The target is a bacterial protein containing a DUF4440 domain. Its site is a mostly helical surface bordered by a short stretch of strand, and the binder is a nanobody, numbered sequentially rather than by an antibody scheme.

Target sequence: MELTQYTDEQLWEIGNALMDNLMQASTEIDHQSHVQDFTQRLSDIVQPEYFERVVKKYQQEKGLFTARTPVDIFRRESSVAFVWKQGFSLAKGEFVAEMVMMKVDGRWLVDHAAVF

Starting nanobody: EVQLVESGGGLVKPGGSLRLSCAASGFTVSRINMAWFRQAPGKEREFVSAISLYGSIYYADSVKGRFTISRDNAKNSLYLQMNSLRAEDTAVYYCAASSKPSKYPYYLNNLDYWGQGTLVTVSS

A model of the two together, with the target as the first chain:
């Protein structure tokens, strides 16, 4: 997969769209939509019961995701990693949001996503 | 009740600029996905630009580099700055918003609330 054909702006646009979806699905506690663009590897990890526990915990402690502010993009041979600053509705301070995407069979898929 | 009211349309020469505004009520603009669409006479409504509740910004290829979307949370408003206007930009421009969360394609293409539109005419 040749990442050199993409500009940083194009990669950010793709990454932001994937992150918007998985975060919105997390907010709605909608597992099917949350994992819709995950690699098989990540889907196997993020099972419904685990997903629900993680979501209920962060919503209770920090509330809902708010704005993301881009920090940086990292190009690998076959994947792209992103870092943002992440806000929450009920928590002060800045959190880290990170995601890794890769292209599988013509589709961009999420292989890692975390907020801490 | 959600209401979206566009303004700022008008007649402009090629190469000119216009700024469209969309005043929102019934929702807080920072908590909803919002977009601009346009419809030229005899054509289907097409996507122009969007901003998600998370702050992600999207543009159609045909306007990228010339149009800038923004929002002002204090004024509960959405804006579209249109520069380097061309005859093919002539259309009725619509402000739109999503009433509920959805999958990625839903955010960009399936918006539930629409304004009445503001006409932009680009002509010499």
């Amino acid at each position: 997969m040749e990442l050199t054909q993409y500009t940083d702006e194009q990669l950010w646009e793709i990454g932001n769209a994937l992150m918007d979806n998985l975060m919105q699905a997390s907010t709605e506690i909608d597992h099917q939509s949350h994992v819709q663009d995950f690699t098989q590897r990540l889907s196997d990890i993020v099972q419904p019961e685990y997903f629900e526990r993680v979501v209920k915990k962060y919503q209770q402690e920090k509330g809902l995701f708010t704005a993301r502010t881009p920090v940086d993009i990292f190009r690998r041979e076959s994947s792209v990693a992103f870092v943002w600053k992440q806000g929450f509705s009920l928590a002060k301070g800045e959190f880290v949001a990170e995601m890794v995407m890769m292209k599988v069979d013509g589709r961009w898929l999420v292989d890692h996503a975390a907020v801490f | 009740e959600v209401q979206l009211v566009e303004s700022g349309g008008g007649l402009v020469k090629p190469g000119g600029s216009l700024r469209l505004s969309c005043a929102a009520s019934g929702f807080t603009v920072s908590r909803i996905n919002m977009a601009w669409f346009r419809q030229a006479p005899g054509k289907e409504r097409e996507f122009v630009s969007a901003i998600s509740l998370y702050g992600s910004i999207y543009y159609a290829d045909s306007v990228k580099g010339r149009f800038t979307i923004s929002r002002d949370n204090a004024k509960n408003s959405l804006y579209l700055q249109m520069n380097s206007l061309r005859a093919e930009d002539t259309a009725v421009y619509y402000c739109a918003a999503s009433s509920k969360p959805s999958k990625y394609p839903y955010y960009l293409n399936n918006l539930d609330y629409w304004g009445q539109g503001t006409l932009v005419t680009v002509s010499s």

The site includes target E13, N16, A17, D20, M23 and Q24 in helices, F65 in a loop and R68 in a strand. Every edit is to the nanobody, and each mutant is compared with the baseline, the best design so far. Structures and binding outcomes alike are computed, and nothing was measured.

S52 in CDR2 hydrogen-bonds to target D20. Is S52→T predicted to be affinity-enhancing, affinity-reducing or neutral? About neutral, so the baseline stays. Threonine keeps the bond and rests against D20, while binder Y104 loses contact with target A17. The shared hydroxyl probably explains the tolerance.

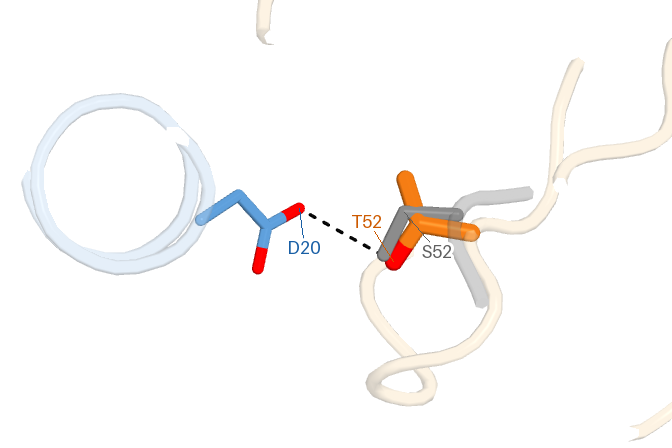
S52→T beside target D20, with the old side chain gray, the new one orange and target residues blue. Only one of the repeated predictions is pictured each time, with dashes for its possible hydrogen bonds; the discussion ignores those that don't recur across predictions.

S56 in CDR2 lies against target N16 and hydrogen-bonds to D20 and R68. Is predicted binding diminished in the S56→H mutant? Yes, greatly, and no reliable bound arrangement emerges. The ring is probably too bulky to reproduce serine's bonds.

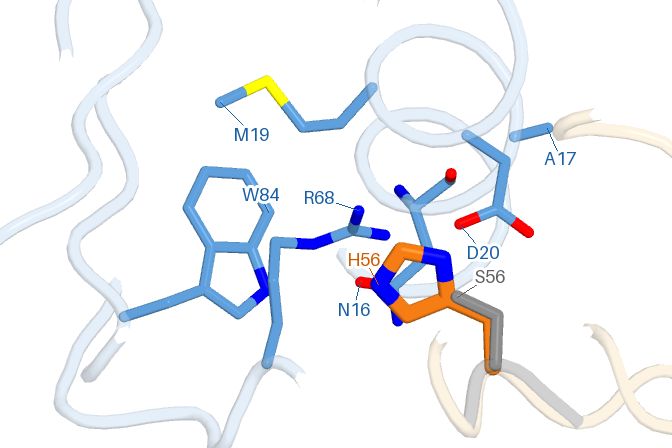
S56→H overlaid on the baseline pose, near target N16, D20, R68 and W84.

Alongside S56 and its bonds, consider two CDR3 residues: S102 grazes target N21 and Q24, and Y107 has no lasting contact. Is S56→N + S102→R + Y107→K likely to harm binding? Yes, likely very harmful, leaving the nanobody's placement uncertain. Losing S56 is a plausible cause, but the edits cannot be separated.

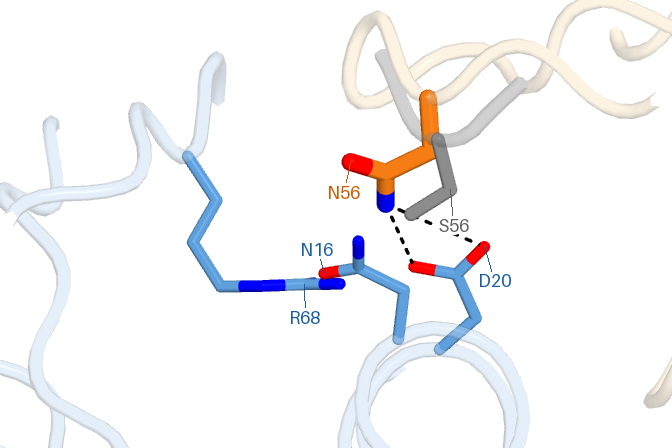
S56→N with target N16, D20 and R68.

S56→G removes the side chain bridging target D20 and R68. How would you classify its predicted effect? Strongly affinity-reducing, with no convincing complex. Glycine adds no bulk, which suggests that serine's hydroxyl itself matters, though extra flexibility may contribute.

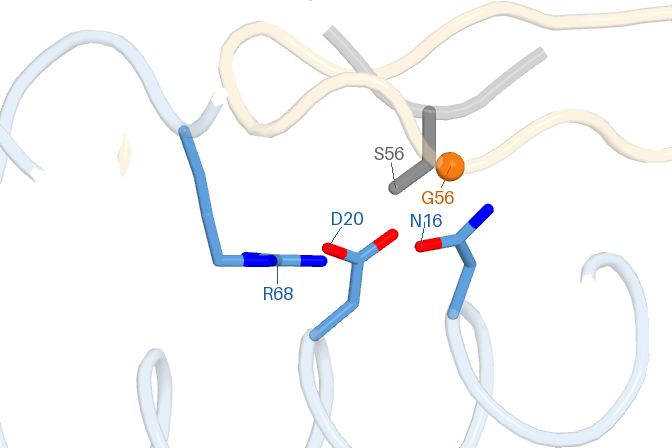
S56→G with target N16, D20 and R68.

Y54 in CDR2 nestles among target D20, M23, Q24 and F65, hydrogen-bonds to Q24, and pairs backbone to backbone with R68. Does Y54→A diminish modelled binding? Yes, severely, and the pose becomes uncertain. A methyl group presumably cannot cover the partly hydrophobic patch beneath the ring.

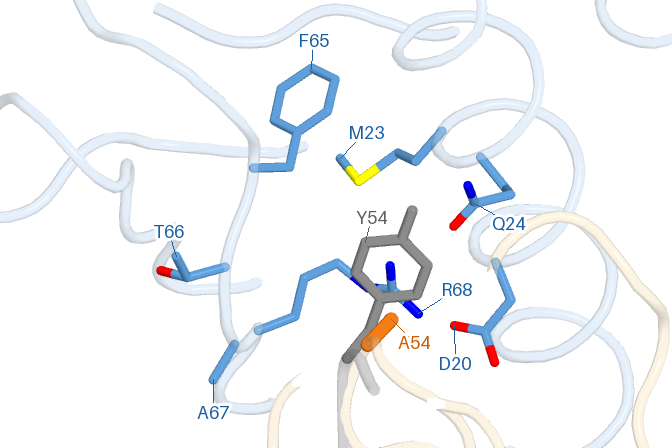
Y54→A overlaid on the baseline pose, near target D20, M23, Q24 and F65.

Y58 in CDR2 leans on target E13 and A17 and hydrogen-bonds to D20. Is Y58→V likely to be harmful to binding? Yes, likely very harmful, with no dependable placement. Valine is short and has no hydroxyl, so it probably forfeits both packing and bond.

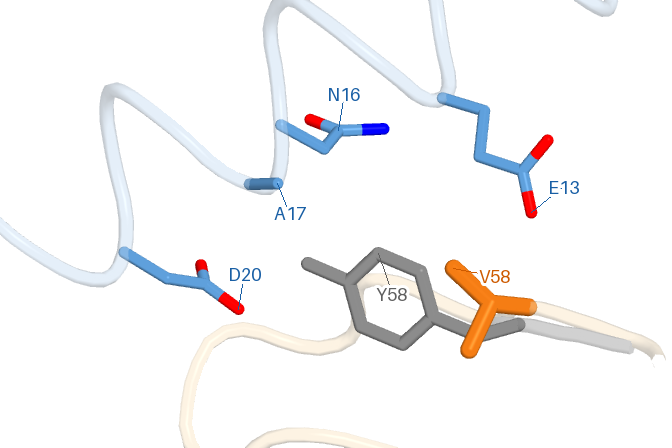
Y58→V overlaid on the baseline pose, near target E13, A17 and D20.

S56→Y swaps the serine bonded to target D20 and R68 for another hydroxyl-bearing residue. Is it predicted to enhance affinity, reduce it or neither? To reduce it sharply, with no settled pose. Carried on a long aromatic side chain, the hydroxyl probably overshoots its partners.

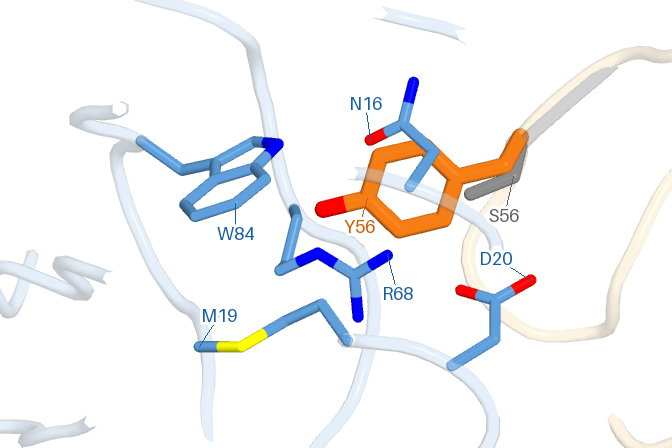
S56→Y overlaid on the baseline pose, near target N16, D20, R68 and W84.

S52 bonds to target D20, while P105 and N110 in CDR3 make no regular contact. Is predicted binding diminished in S52→T + P105→I + N110→K? Yes, greatly, and the complex is unreliable. Since S52→T alone is tolerated, suspicion falls on the CDR3 edits or the combination. Removing proline might loosen the loop.

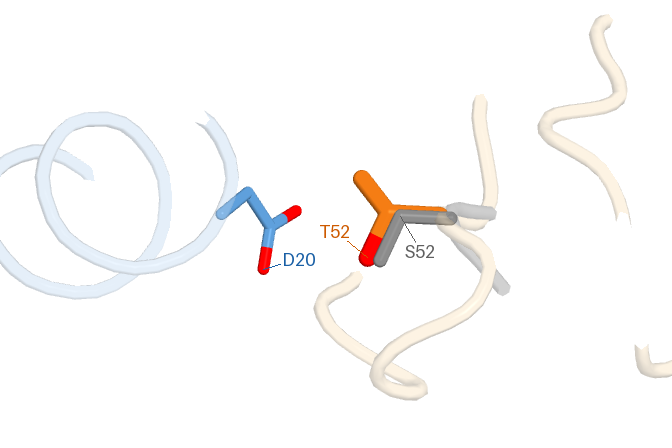
S52→T overlaid on the baseline pose, near target D20.

L111 in CDR3 has no persistent contact with the target. Is L111→A likely to harm binding? No, it is likely beneficial, and this mutant becomes the baseline. Alanine makes no persistent contact either, so the contacts do not explain the gain.

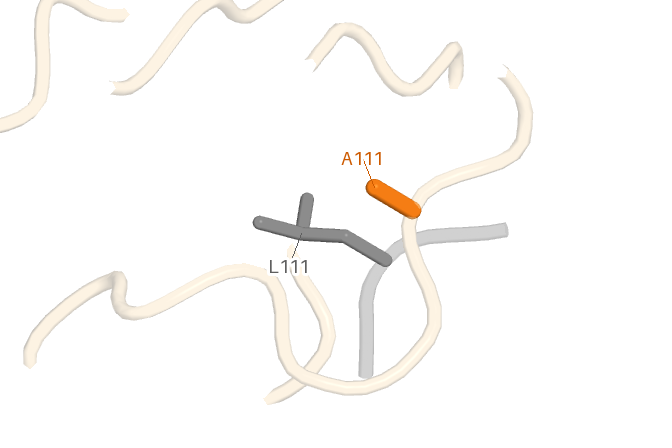
L111→A, with no target residue near enough to draw.

Y54 still covers target D20, M23, Q24 and F65, bonding to Q24's side chain and backbone and to R68's backbone. How would you classify the predicted effect of Y54→D? Strongly affinity-reducing, with no trustworthy pose. Aspartate removes the ring and brings negative charge near target D20, both probably costly.

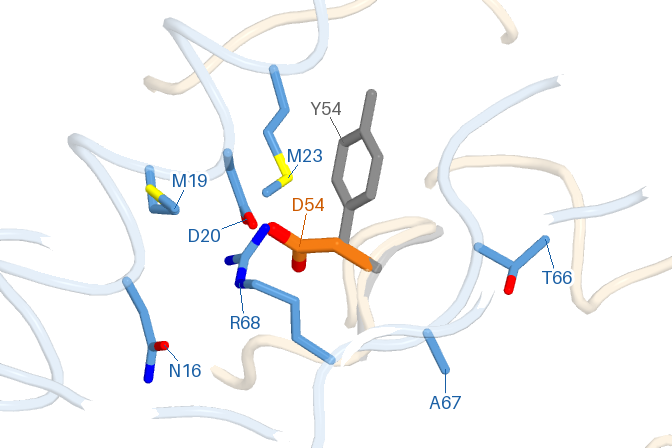
Y54→D overlaid on the baseline pose, near target D20, M23 and R68.

R31 in CDR1 brushes target T66 and S89, L53 in CDR2 skims target Q24 and F65, and binder Y54 holds the contacts just described. Does R31→A + L53→I + Y54→F diminish predicted binding? No, it is enhanced, and all three edits join the baseline. A31 has no stable contact, while I53 presses against target Q24. F54 gives up the bonds to Q24 but keeps its other contacts and adds packing against target R68. Elsewhere, binder N33 bonds to target Q24, and binder Y58 and P101 reach target N16 and N21, respectively. Closer packing may explain the gain, though this mutant cannot apportion the credit.

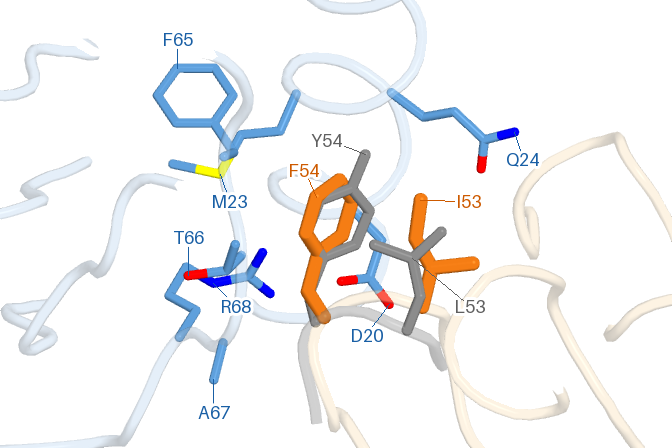
Y54→F and L53→I with target D20, M23, Q24, F65 and R68.

F54 now sits against target D20, M23, Q24, F65 and R68. Is restoring the hydroxyl with F54→Y likely to harm binding? Yes, likely harmful, so phenylalanine stays. Tyrosine keeps those contacts and bonds to the backbone of target Q24, and binder K103 meets target Q36, but binder I53 loses its hold on Q24. The extra bond apparently does not repay the disturbed packing.

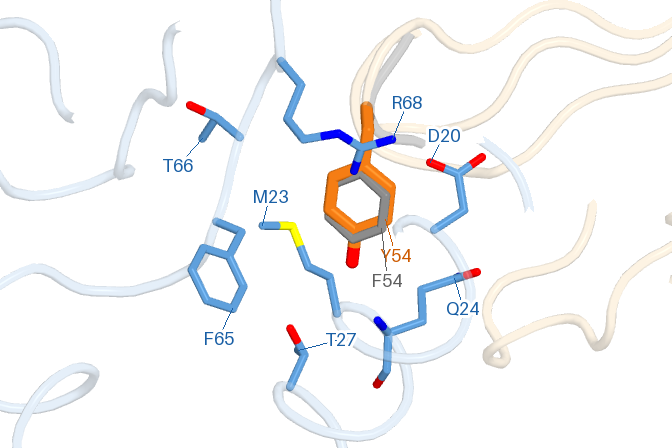
F54→Y with target D20, M23, Q24, F65 and R68.

I53 rests on target Q24. Is I53→N predicted to be affinity-enhancing, affinity-reducing or neutral? Strongly affinity-reducing. Asparagine hydrogen-bonds to Q24, but binder N33 and S99 lose their bonds to it, and binder F54 stops packing against target R68. A polar residue here may compete for Q24, whereas isoleucine may steady it for its other partners.

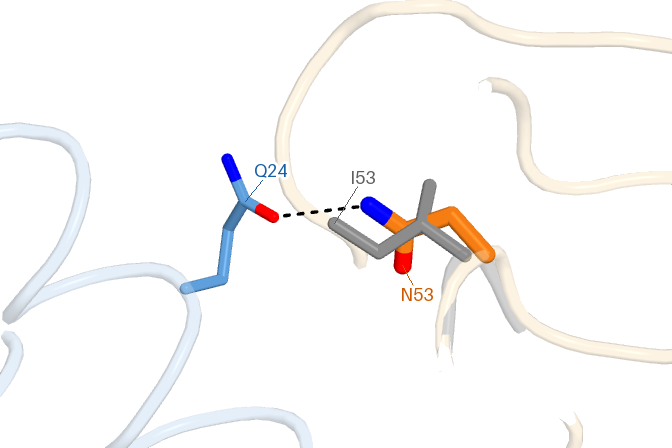
I53→N with target Q24.

S102 in CDR3 now only brushes target A17 and N21. Is modelled binding diminished in the S102→P mutant? No, it is enhanced, and the edit enters the baseline. Proline lightly touches target A17 and D20, while binder Y58 loses contact with target E13. These contacts do not account for the gain, though proline may stiffen the loop in a useful shape.

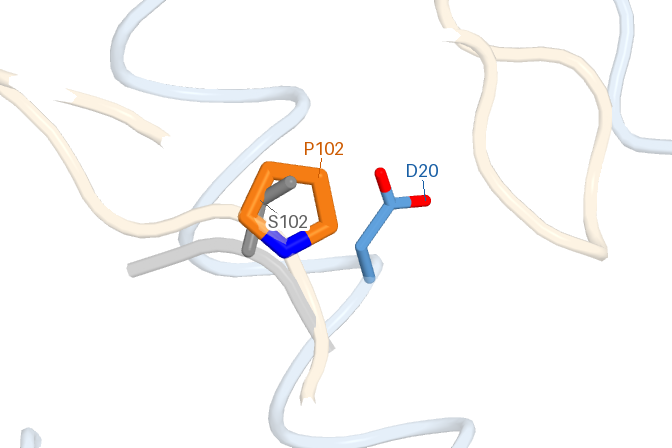
S102→P with target D20.

S56 still touches target N16 and bonds to D20 and R68. Is S56→R likely to be harmful to binding? Yes, likely very harmful, with no credible pose. Arginine could in principle pair with D20, but it is probably too large here and may be repelled by R68.

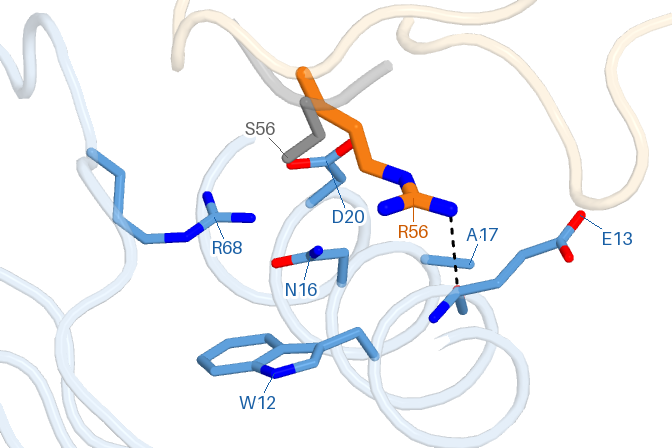
S56→R with target E13, N16, D20 and R68.

P101 in CDR3 fits against target D20, N21 and Q24. How would you classify the predicted effect of P101→F? Strongly affinity-reducing. Phenylalanine contacts target A17 and D20 but no longer covers N21 and Q24. Compact, rigid proline seems to match this helical surface better.

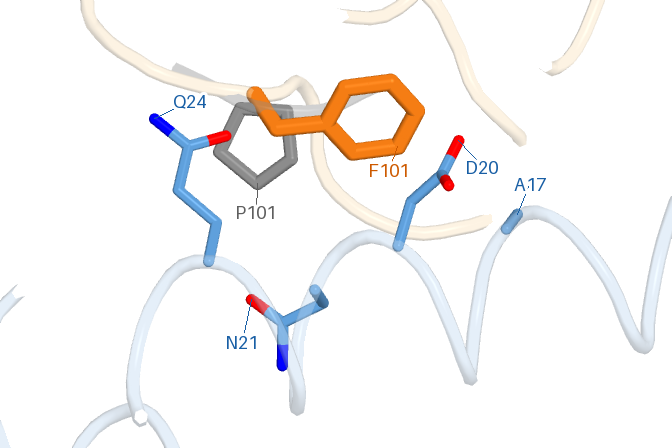
P101→F with target A17, D20, N21 and Q24.

In CDR3, S99 makes a backbone hydrogen bond to target Q24, Y104 lies on target I14, and N110 has no regular contact. Does S99→T + Y104→G + N110→K diminish predicted binding? Yes, it does. T99 keeps the bond, G104 merely grazes target E13 and A17, and K110 finds no stable partner. Framework K64 gains a salt bridge to target E9, while binder Y107 loses its bond to target E13. Lost aromatic packing is a plausible cause, but is not isolated.

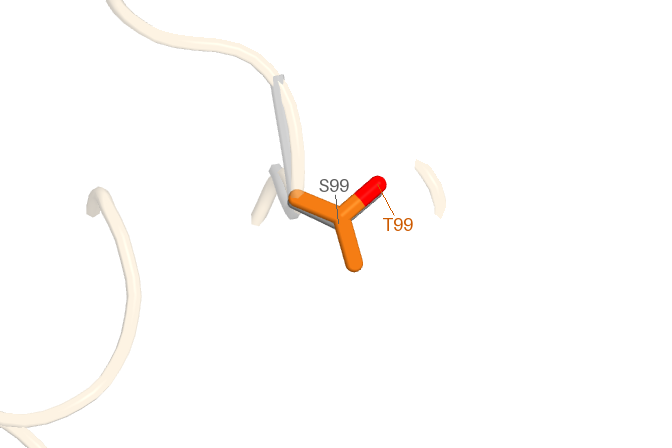
S99→T, with no target residue near enough to draw.

Binder S52 bonds to target D20, S56 to target D20 and R68, and Y107 to target E13. Is S52→N + S56→R + Y107→H likely to harm binding? Yes, likely very harmful, and the nanobody has no clear placement. S56→R does similar damage alone, so the effects of the other edits remain unknown.

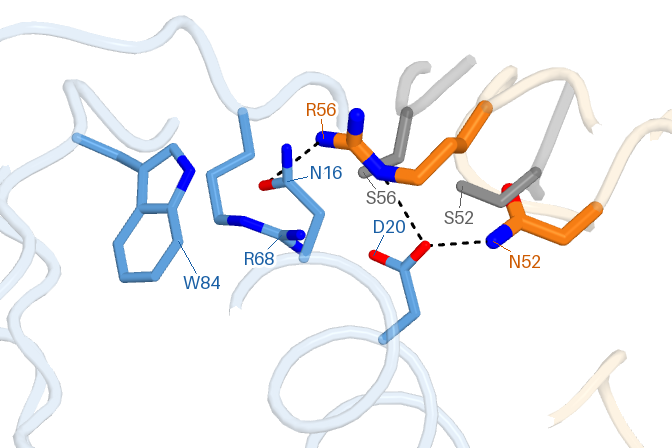
S56→R and S52→N with target N16, D20, R68 and W84.

The best design overall carries R31→A + L53→I + Y54→F + S102→P + L111→A. It is predicted to bind far better than the start, with a confidently modelled interface.

Final nanobody: EVQLVESGGGLVKPGGSLRLSCAASGFTVSAINMAWFRQAPGKEREFVSAISIFGSIYYADSVKGRFTISRDNAKNSLYLQMNSLRAEDTAVYYCAASSKPPKYPYYLNNADYWGQGTLVTVSS

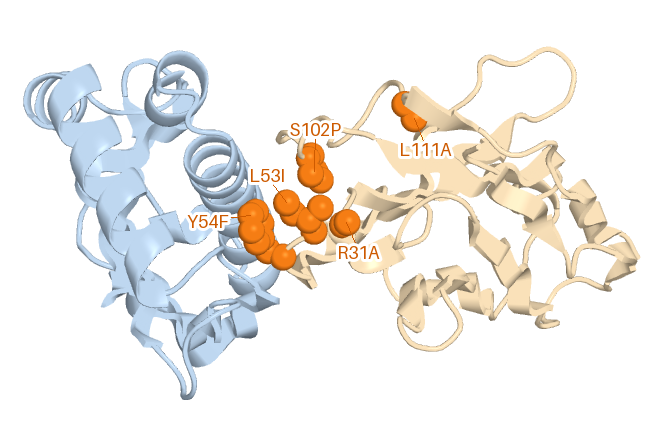
The final complex, with the target pale blue, the binder pale orange and side chains that differ from the start as orange spheres.

The predictions favor a binder organized around target D20 and Q24. D20 takes hydrogen bonds from binder positions 52, 56 and 58. Position 52 accepts serine or threonine, 58 favors tyrosine over valine, and 56 favors serine, which also reaches target R68, over every replacement tried. Around target Q24, the favored side chains are nonpolar: isoleucine at 53, proline at 101, and phenylalanine at 54, which also covers target M23 and F65. Binder N33 and S99 supply the hydrogen bonds to Q24.

At the rim, binder K64 and Y107 engage target E13, and binder Y104 covers target I14. Proline at 102 and alanine at 111 are favored despite little or no direct contact. The predictions argue against enlarging or removing the side chain at 56, stripping the rings from 54 or 58, putting a bulky aromatic at 101, or trading the packing at 53 for another hydrogen bond.